A helical minibinder for the HPt domain-containing protein of Nitrosopumilus sp.

The site on the HPt domain-containing protein from Nitrosopumilus sp. posed a problem of mixed chemistry. Its helices exposed nonpolar side chains between acidic glutamates and basic lysines, so a binder had to cover a greasy surface without stranding the neighboring charges away from water or a partner.

Target sequence: MSDEFIKIATEEINEEISELDKLLSTCQNDANIFSSADKFQQHTHKIKGLSPMMGKEELDSFSAILDSLLKKMIGGMTINGIFNDMRDSVSLMKQSMSEPDCDLAEIKSRISKSLNNLK

Starting minibinder, 94 residues: NELLRYADEVDEEAREALQSFVEAVRINRARGEEGKAESFMRLRLRVLARVLERRGNRELARALRRAFRRNPGAIEEEVEELIEAAREALRRRR

Computed backbone of the complex, before any changes:
């Protein structure tokens, strides 16, 4: 990937993460996440689409899992503890953009378990 | 393919940006999911167009946007053809 391509894609991903943070600031509980799931998903969709352009494999795979969970919430599923999981997810995505060694494995595992329990 | 008229103005750095776009599309296709979605292609094309605009390739950036609007499903192939034509054009100038 060219350095200019990575730079522009990074700027766009950071903008989407900032929008997630703003949206999260309007939420106080799980129900607020459920009612705004479509808005959250719009941003995770964009992050998922842009992440390969940066070569950030962990952010790419994590955003895909989070996007899948949000799609199920749009479909009517509810998840206890999603407010805390979303807050942690946004915080770690922000950290991953400035820290190349940021570990997303723990939060990714929590989201994956929630996704697998929705049967 | 309307993009081919720009082959002579595509320098090595512009070619790298075009190649980066193709690489991003190929990565998403390998995952077999939403990687083929028009909305993902629109996002990637916007990044490519912005890179080209900052490099002074404004007419090519506009042509890319037009080509995508006309036929979103063909844009990857059209960009690949431009990359090859630009490589050939560089060889002929030497």
């Amino acid at each position: 990937m060219s350095d200019e391509f990575i730079k522009i894609a990074t700027e766009e991903i950071n903008e989407e993460i900032s929008e997630l943070d703003k949206l999260l600031s309007t939420c106080q509980n799980d129900a607020n996440i459920f009612s705004s799931a479509d808005k959250f998903q719009q941003h995770t969709h964009k992050i998922k689409g842009l992440s390969p352009m940066m070569g950030k494999e962990e952010l790419d795979s994590f955003s895909a899992i989070l996007d899948s969970l949000l799609k199920k919430m749009i479909g009517g599923m509810t998840i206890n503890g999603i407010f805390n999981d979303m807050r942690d997810s946004v915080s770690l995505m922000k950290q991953s953009m400035s820290e190349p060694d940021c570990d997303l494995a723990e939060i990714k595992s929590r989201i994956s378990k929630s996704l697998n329990n929705l049967k | 393919n309307e993009l081919l008229r720009y082959a002579d103005e595509v320098d090595e750095e512009a070619r790298e940006a075009l190649q980066s776009f193709v690489e991003a599309v190929r990565i998403n296709r390998a995952r077999g999911e939403e990687g083929k979605a028009e909305s993902f292609m629109r996002l990637r094309l916007r990044v490519l167009a912005r890179v080209l605009e900052r490099r002074g390739n404004r007419e090519l950036a506009r042509a890319l946007r037009r080509a995508f609007r006309r036929n979103p499903g063909a844009i990857e192939e059209e960009v690949e053809e431009l990359i090859e034509a630009a490589r050939e054009a560089l060889r002929r100038r030497r």

All structures and outcomes described here were computed, not measured.

The starting binder used mainly its second and third helices. Its Phe21, Val47 and Val51 gathered around target Phe5, while its Arg46, Arg50 and Arg54 formed salt bridges along target Glu11 and Glu12. Binder Phe40, Leu43 and Arg44 faced the target stretch from His45 to Met53. Each round altered the parent sequence, meaning the best design up to that point, and was compared with it.

Round 1 tried F40L+V51R, which ranked far worse. In the parent sequence, binder Phe40 lay against target His45, Lys48 and Gly49, and binder Val51 against target Glu4, Phe5 and Ile8. The variant could not be placed reliably on the target. Losing the aromatic face, putting a charge into a largely nonpolar contact, or both could have been responsible.

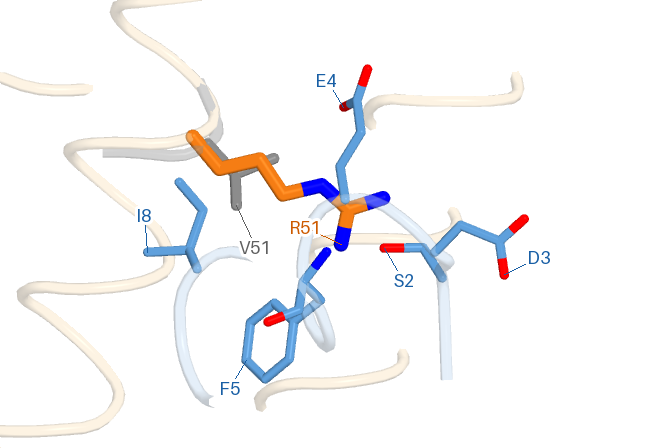
V51R overlaid on the parent pose near target Glu4, Phe5 and Ile8, with the old side chain gray, the new one orange and target residues blue. The close-ups each come from a single predicted structure, whose polar contacts are dashed; the discussion ignores those that don't recur across predictions.

In round 2, F40Y+R50F came out far behind in the prediction. Tyrosine added a hydroxyl to the ring beside target Gly49, while phenylalanine removed the charge that had paired binder Arg50 with target Glu11 and Glu12. No dependable complex emerged, and the two effects could not be separated.

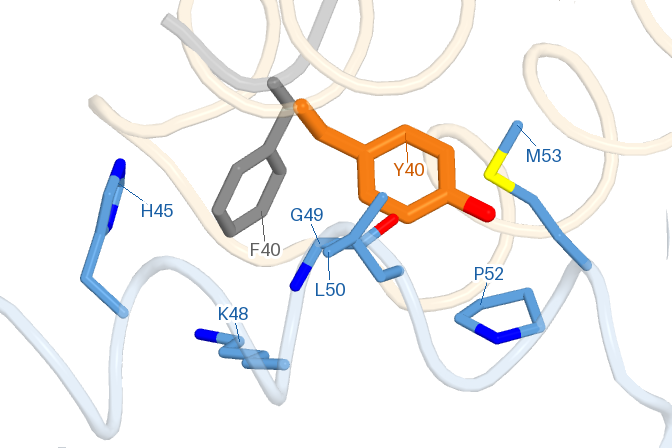
F40Y overlaid on the parent pose beside target His45, Lys48 and Gly49.

Round 3 introduced F21I+R54I, and predicted affinity was much lower. On the second helix, binder Ile21 failed to keep the contact that phenylalanine had made with target Phe5. On the third, Ile54 still touched target Ile8 but could not bridge to Glu11. Binder Ser20 also lost its hold on the target's N-terminal region, while binder Glu13 and Ala17 gained contacts there, suggesting that the second helix had shifted.

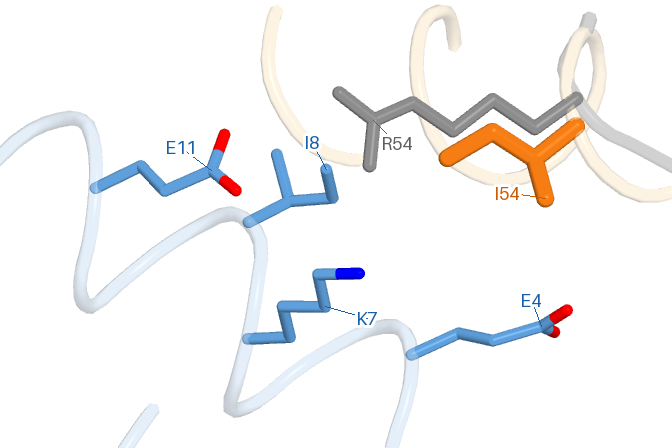
R54I beside target Lys7, Ile8 and Glu11.

Round 4 combined F21A+R50Y and ranked far worse. Alanine removed the binder ring that had met target Phe5, and tyrosine removed the positive charge facing target Glu11 and Glu12. The modelled arrangement was too uncertain to show what replaced those contacts.

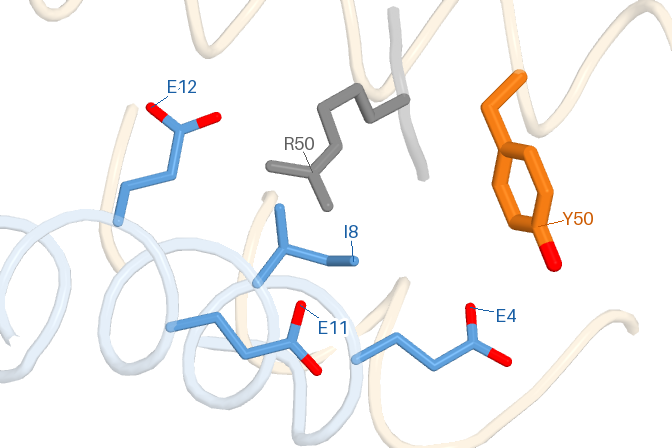
R50Y overlaid on the parent pose near target Glu4, Ile8, Glu11 and Glu12.

Round 5 tested R50Y alone, which was predicted to be severely damaging. Even with binder Phe21 intact, no reliable pose was found. Arginine had offered both a hydrocarbon stem for target Ile8 and a charged tip for the two glutamates, and a neutral ring probably could not serve both purposes.

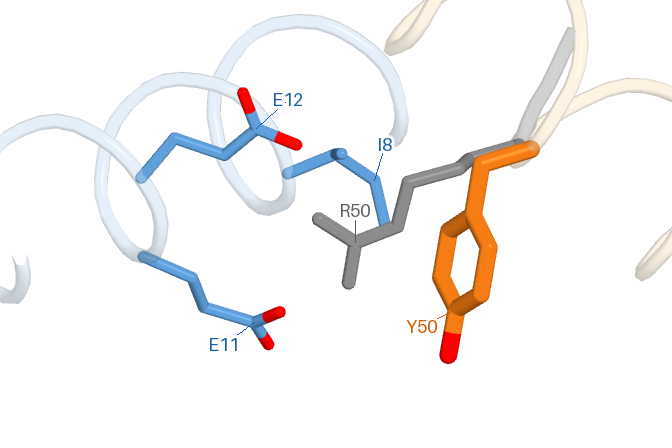
R50Y overlaid on the parent pose near target Ile8, Glu11 and Glu12.

In round 6, R50K left predicted affinity about the same. Binder Lys50 kept the contact with target Ile8 and the salt bridge to Glu12, although the bridge to Glu11 was gone. Set against tyrosine, this suggested that a flexible, positive side chain mattered more than arginine itself. The parent sequence retained Arg50.

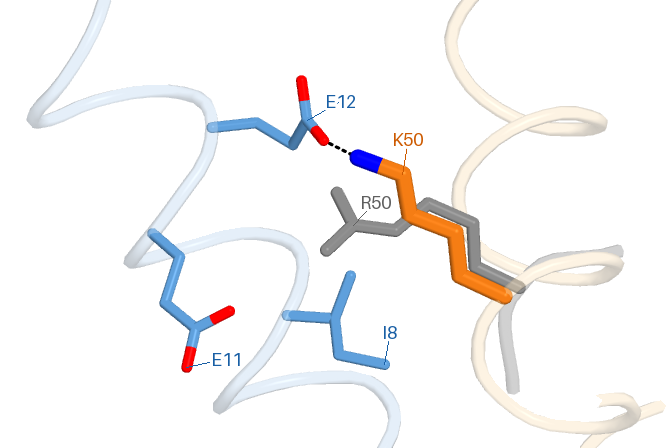
R50K beside target Ile8, Glu11 and Glu12.

Round 7 tried E34R+F40R, which ranked worse. Binder loop position 34 had no lasting target contact before or after. Binder Arg40 gave up the ring's packing against target His45, Lys48 and Gly49 and brought a positive charge close to that lysine, a likely source of repulsion. The bridge from binder Glu33 to target Lys48 also vanished, and binder Arg31 switched from target Asp60 to Glu57.

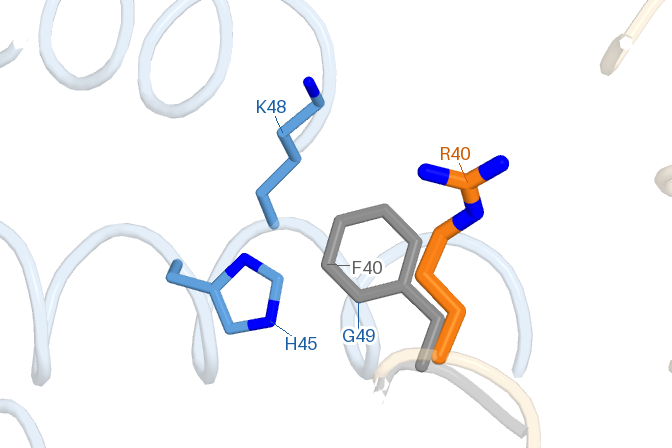
F40R beside target His45, Lys48 and Gly49.

With I27M+V51K, round 8 came out far behind in the prediction. Binder Ile27 had rested on target Pro52, and binder Val51 on target Glu4, Phe5 and Ile8. The variant had no trustworthy placement. As in round 1, a long cation replaced the compact valine, although methionine could also have contributed.

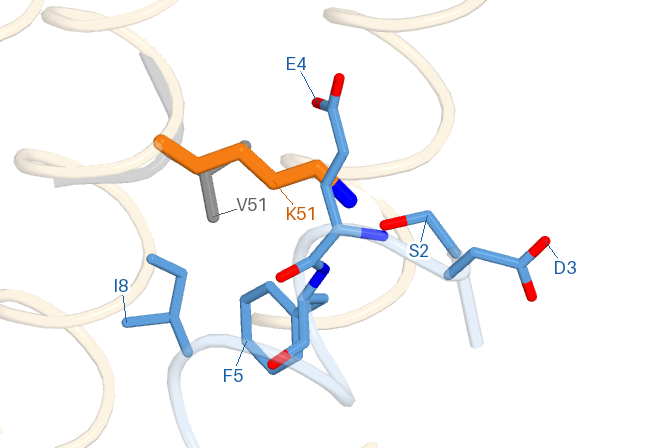
V51K overlaid on the parent pose near target Glu4, Phe5 and Ile8.

Round 9 tested L18M, which ranked better and entered the parent sequence. Neither leucine nor methionine at this second-helix position made persistent contact with the target, and the only interface change was the loss of the bridge from binder Glu33 to target Lys48. The contacts did not explain the gain.

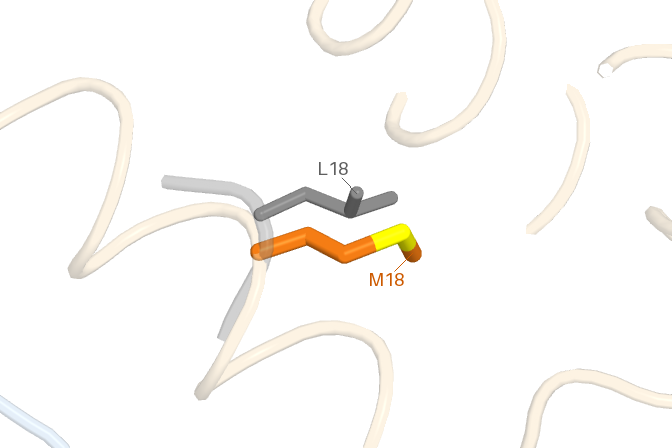
L18M, with no target residue near enough to be drawn.

Round 10 introduced E16Q+V47G, and predicted affinity was far lower. Binder Glu16 had only grazed target Ser2, whereas binder Val47 had nestled among target Phe5, Ile8, Ala9 and Met53. No convincing complex was obtained. Glycine would be expected to leave a cavity and loosen the third helix, but its effect was not isolated.

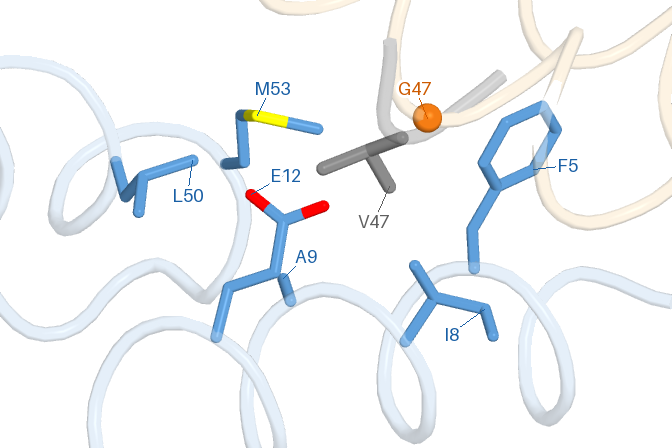
V47G among target Phe5, Ile8, Ala9 and Met53.

In round 11, F21W was predicted to be severely damaging. Binder Phe21 had packed against target Phe5, and with tryptophan the binder's position became uncertain. Aromatic character alone was apparently insufficient, perhaps because the larger indole did not fit between the helices.

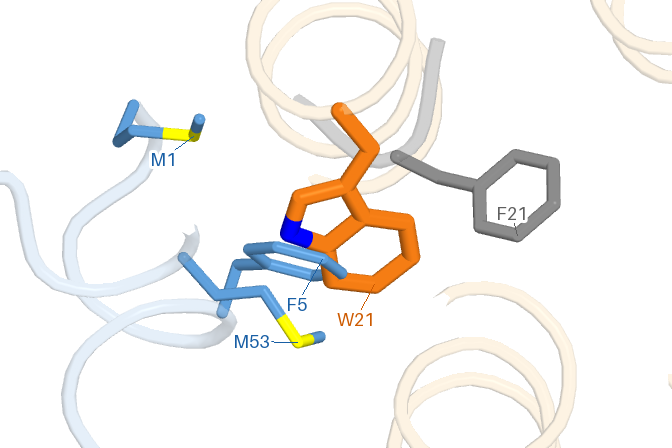
F21W overlaid on the parent pose near target Met1, Phe5 and Met53.

Round 12 tried V47W, which ranked far worse. The small binder valine had occupied a hollow lined by target Phe5, Ile8, Ala9 and Met53. Tryptophan yielded no reliable pose, plausibly because its bulk held the two surfaces apart.

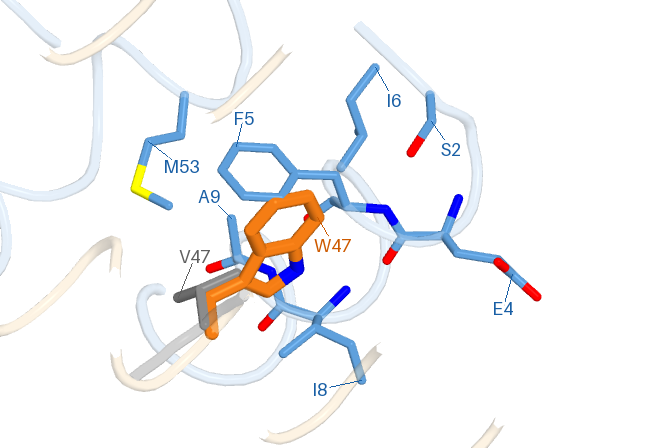
V47W overlaid on the parent pose among target Phe5, Ile8, Ala9 and Met53.

Round 13 combined V47E+R55K and came out far behind in the prediction. Glutamate put a charge at the position facing that same nonpolar hollow, where shedding water would be costly. Lysine preserved the charge with which binder Arg55 had bridged to target Glu4. The glutamate therefore seemed the likelier cause, though neither substitution was tested alone and the new contacts could not be established.

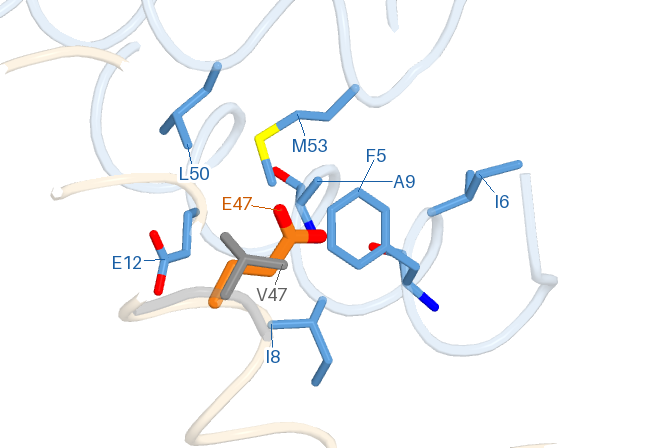
V47E overlaid on the parent pose among target Phe5, Ile8, Ala9 and Met53.

In round 14, V51R alone gave much lower predicted affinity. Binder Val51 had fitted against target Glu4, Phe5 and Ile8, and arginine left no credible binding arrangement. Despite the nearby glutamate, this spot appeared to suit a short nonpolar group. The substitution could thus have accounted for round 1 by itself, leaving the effect of F40L unknown.

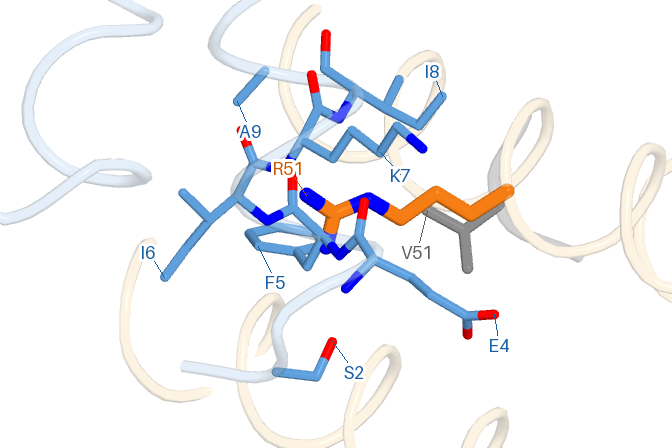
V51R overlaid on the parent pose near target Glu4, Phe5, Lys7 and Ile8.

Round 15 introduced R31H+L43Y, which came out ahead in the prediction. Binder His31 lost the arginine's salt bridge and only brushed target Pro52 and Asp60. Binder Tyr43 kept leucine's contacts with target Lys46 and Leu50 and added packing and a hydrogen bond to His45, while binder Ser39 lost its own bond to that histidine. Elsewhere, binder Ala24, Ile27 and Arg50 picked up contacts with target Phe5, Pro52 and Glu15, respectively. The broad ring and polar tip of tyrosine may have suited this partly polar edge, but the gain belonged to the pair, and both were carried forward.

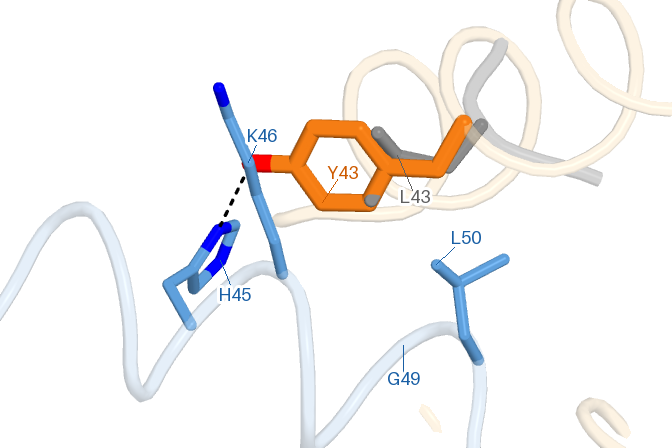
L43Y beside target His45, Lys46 and Leu50.

Round 16 tried E13P+R44L, which was predicted to be advantageous. Binder Pro13 lightly touched target Glu4, whereas the glutamate had made no consistent contact. Binder Leu44 lay against target Met53 as arginine had, but without bringing a charge to that nonpolar surface. The hydrogen bond to target His45 passed from binder Tyr43 back to Ser39, and binder Arg46 came near the like charge of target Lys46. These small shifts did not clearly explain the gain. Both substitutions joined the parent sequence.

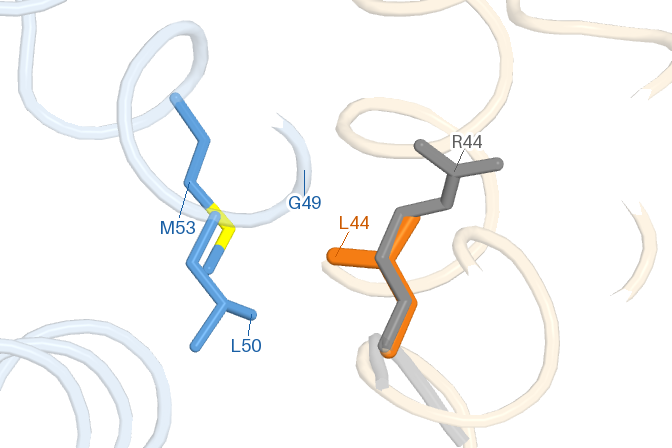
R44L beside target Gly49, Leu50 and Met53.

In round 17, L44H was predicted to be tolerated, ranking about level with the parent sequence. Binder His44 kept the contact with target Met53, added one with Leu50 and hydrogen-bonded to the backbone of Gly49. The cost of partly burying a polar ring may have offset these additions. Leucine was retained.

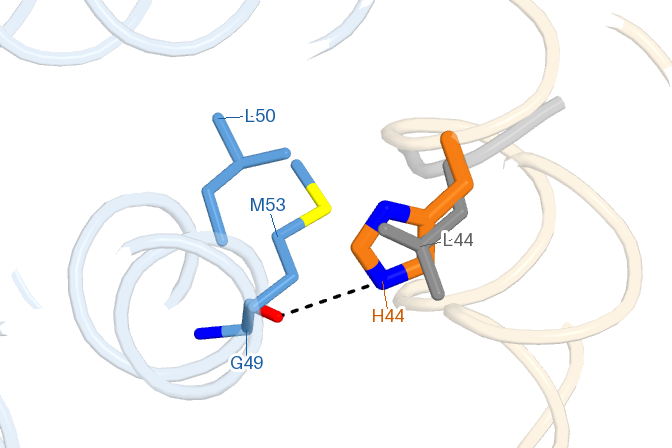
L44H beside target Gly49, Leu50 and Met53.

Round 18 combined A24Q+R50A and ranked far worse. Binder Ala24 had sat against target Phe5 and Met53, where glutamine might have been crowded. Alanine at binder position 50 removed the side chain that had covered target Ile8 and bridged to Glu11 and Glu12. No dependable pose remained, and either substitution could have been responsible.

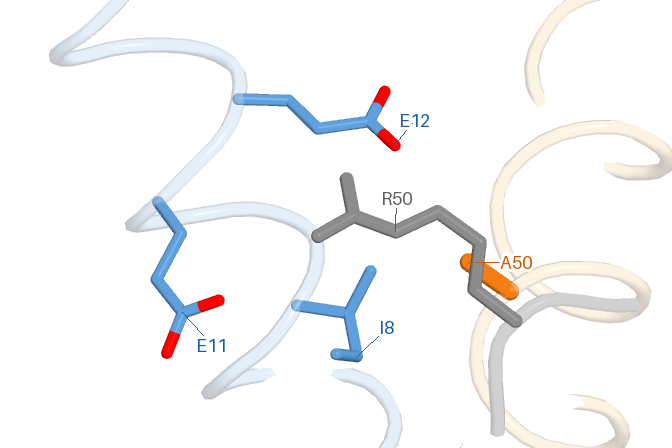
R50A beside target Ile8, Glu11 and Glu12.

Round 19 tested F40W, and predicted affinity was far lower. Binder Phe40 had lain over target Gly49, between His45 and Lys48, and the variant could not be positioned with any certainty. Glycine leaves a shallow recess on a helix, which probably accommodated a phenyl ring better than the wider indole.

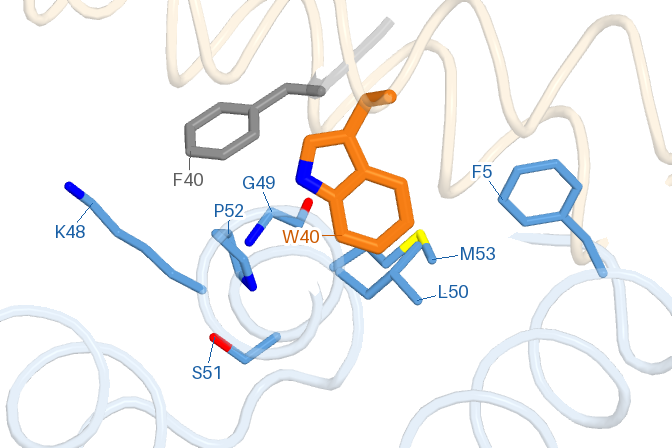
F40W overlaid on the parent pose near target Lys48, Gly49, Pro52 and Met53.

The best design overall came from round 16. It carried E13P+L18M+R31H+L43Y+R44L, ranked far better than the start and had a confidently predicted interface.

Final sequence: NELLRYADEVDEPAREAMQSFVEAVRINRAHGEEGKAESFMRYLLRVLARVLERRGNRELARALRRAFRRNPGAIEEEVEELIEAAREALRRRR

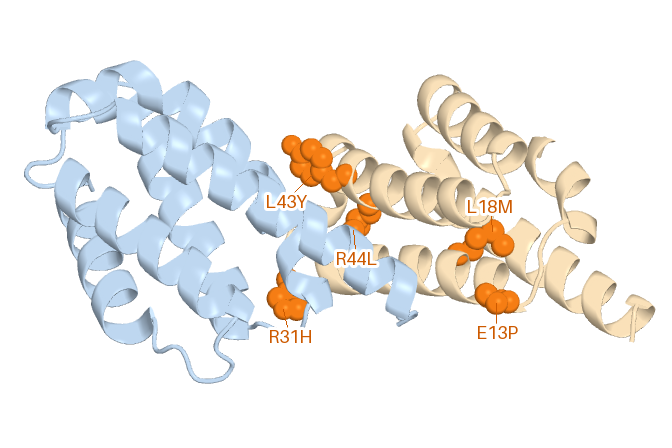
The whole final complex, with the target pale blue, the binder pale orange and side chains that differ from the start as orange spheres.

The predictions favored a closely fitted nonpolar center, with binder Phe21 and a small Ala24 against target Phe5, and compact valines at binder positions 47 and 51 along target Ile8. They also favored binder Phe40 over target Gly49. Beside it, binder position 44 accepted leucine or histidine against target Met53, and binder Tyr43, which arrived together with His31, covered target His45, Lys46 and Leu50. Along the acidic rim, binder Arg46, Arg50, Arg54 and Arg55 paired with target Glu4, Glu11 and Glu12, and lysine served about equally at position 50.

The clearest things to avoid in the binder, judging from single substitutions, were tryptophan at 21, 40 or 47, arginine at 51 and tyrosine at 50. Paired substitutions also argued, less directly, against shrinking 21 or 47, placing charge at 40 or 47, and using other neutral residues at 50. Overall, the predictions favored keeping the central side chains nonpolar and at their original size, with flexible positive charges facing the target's glutamates.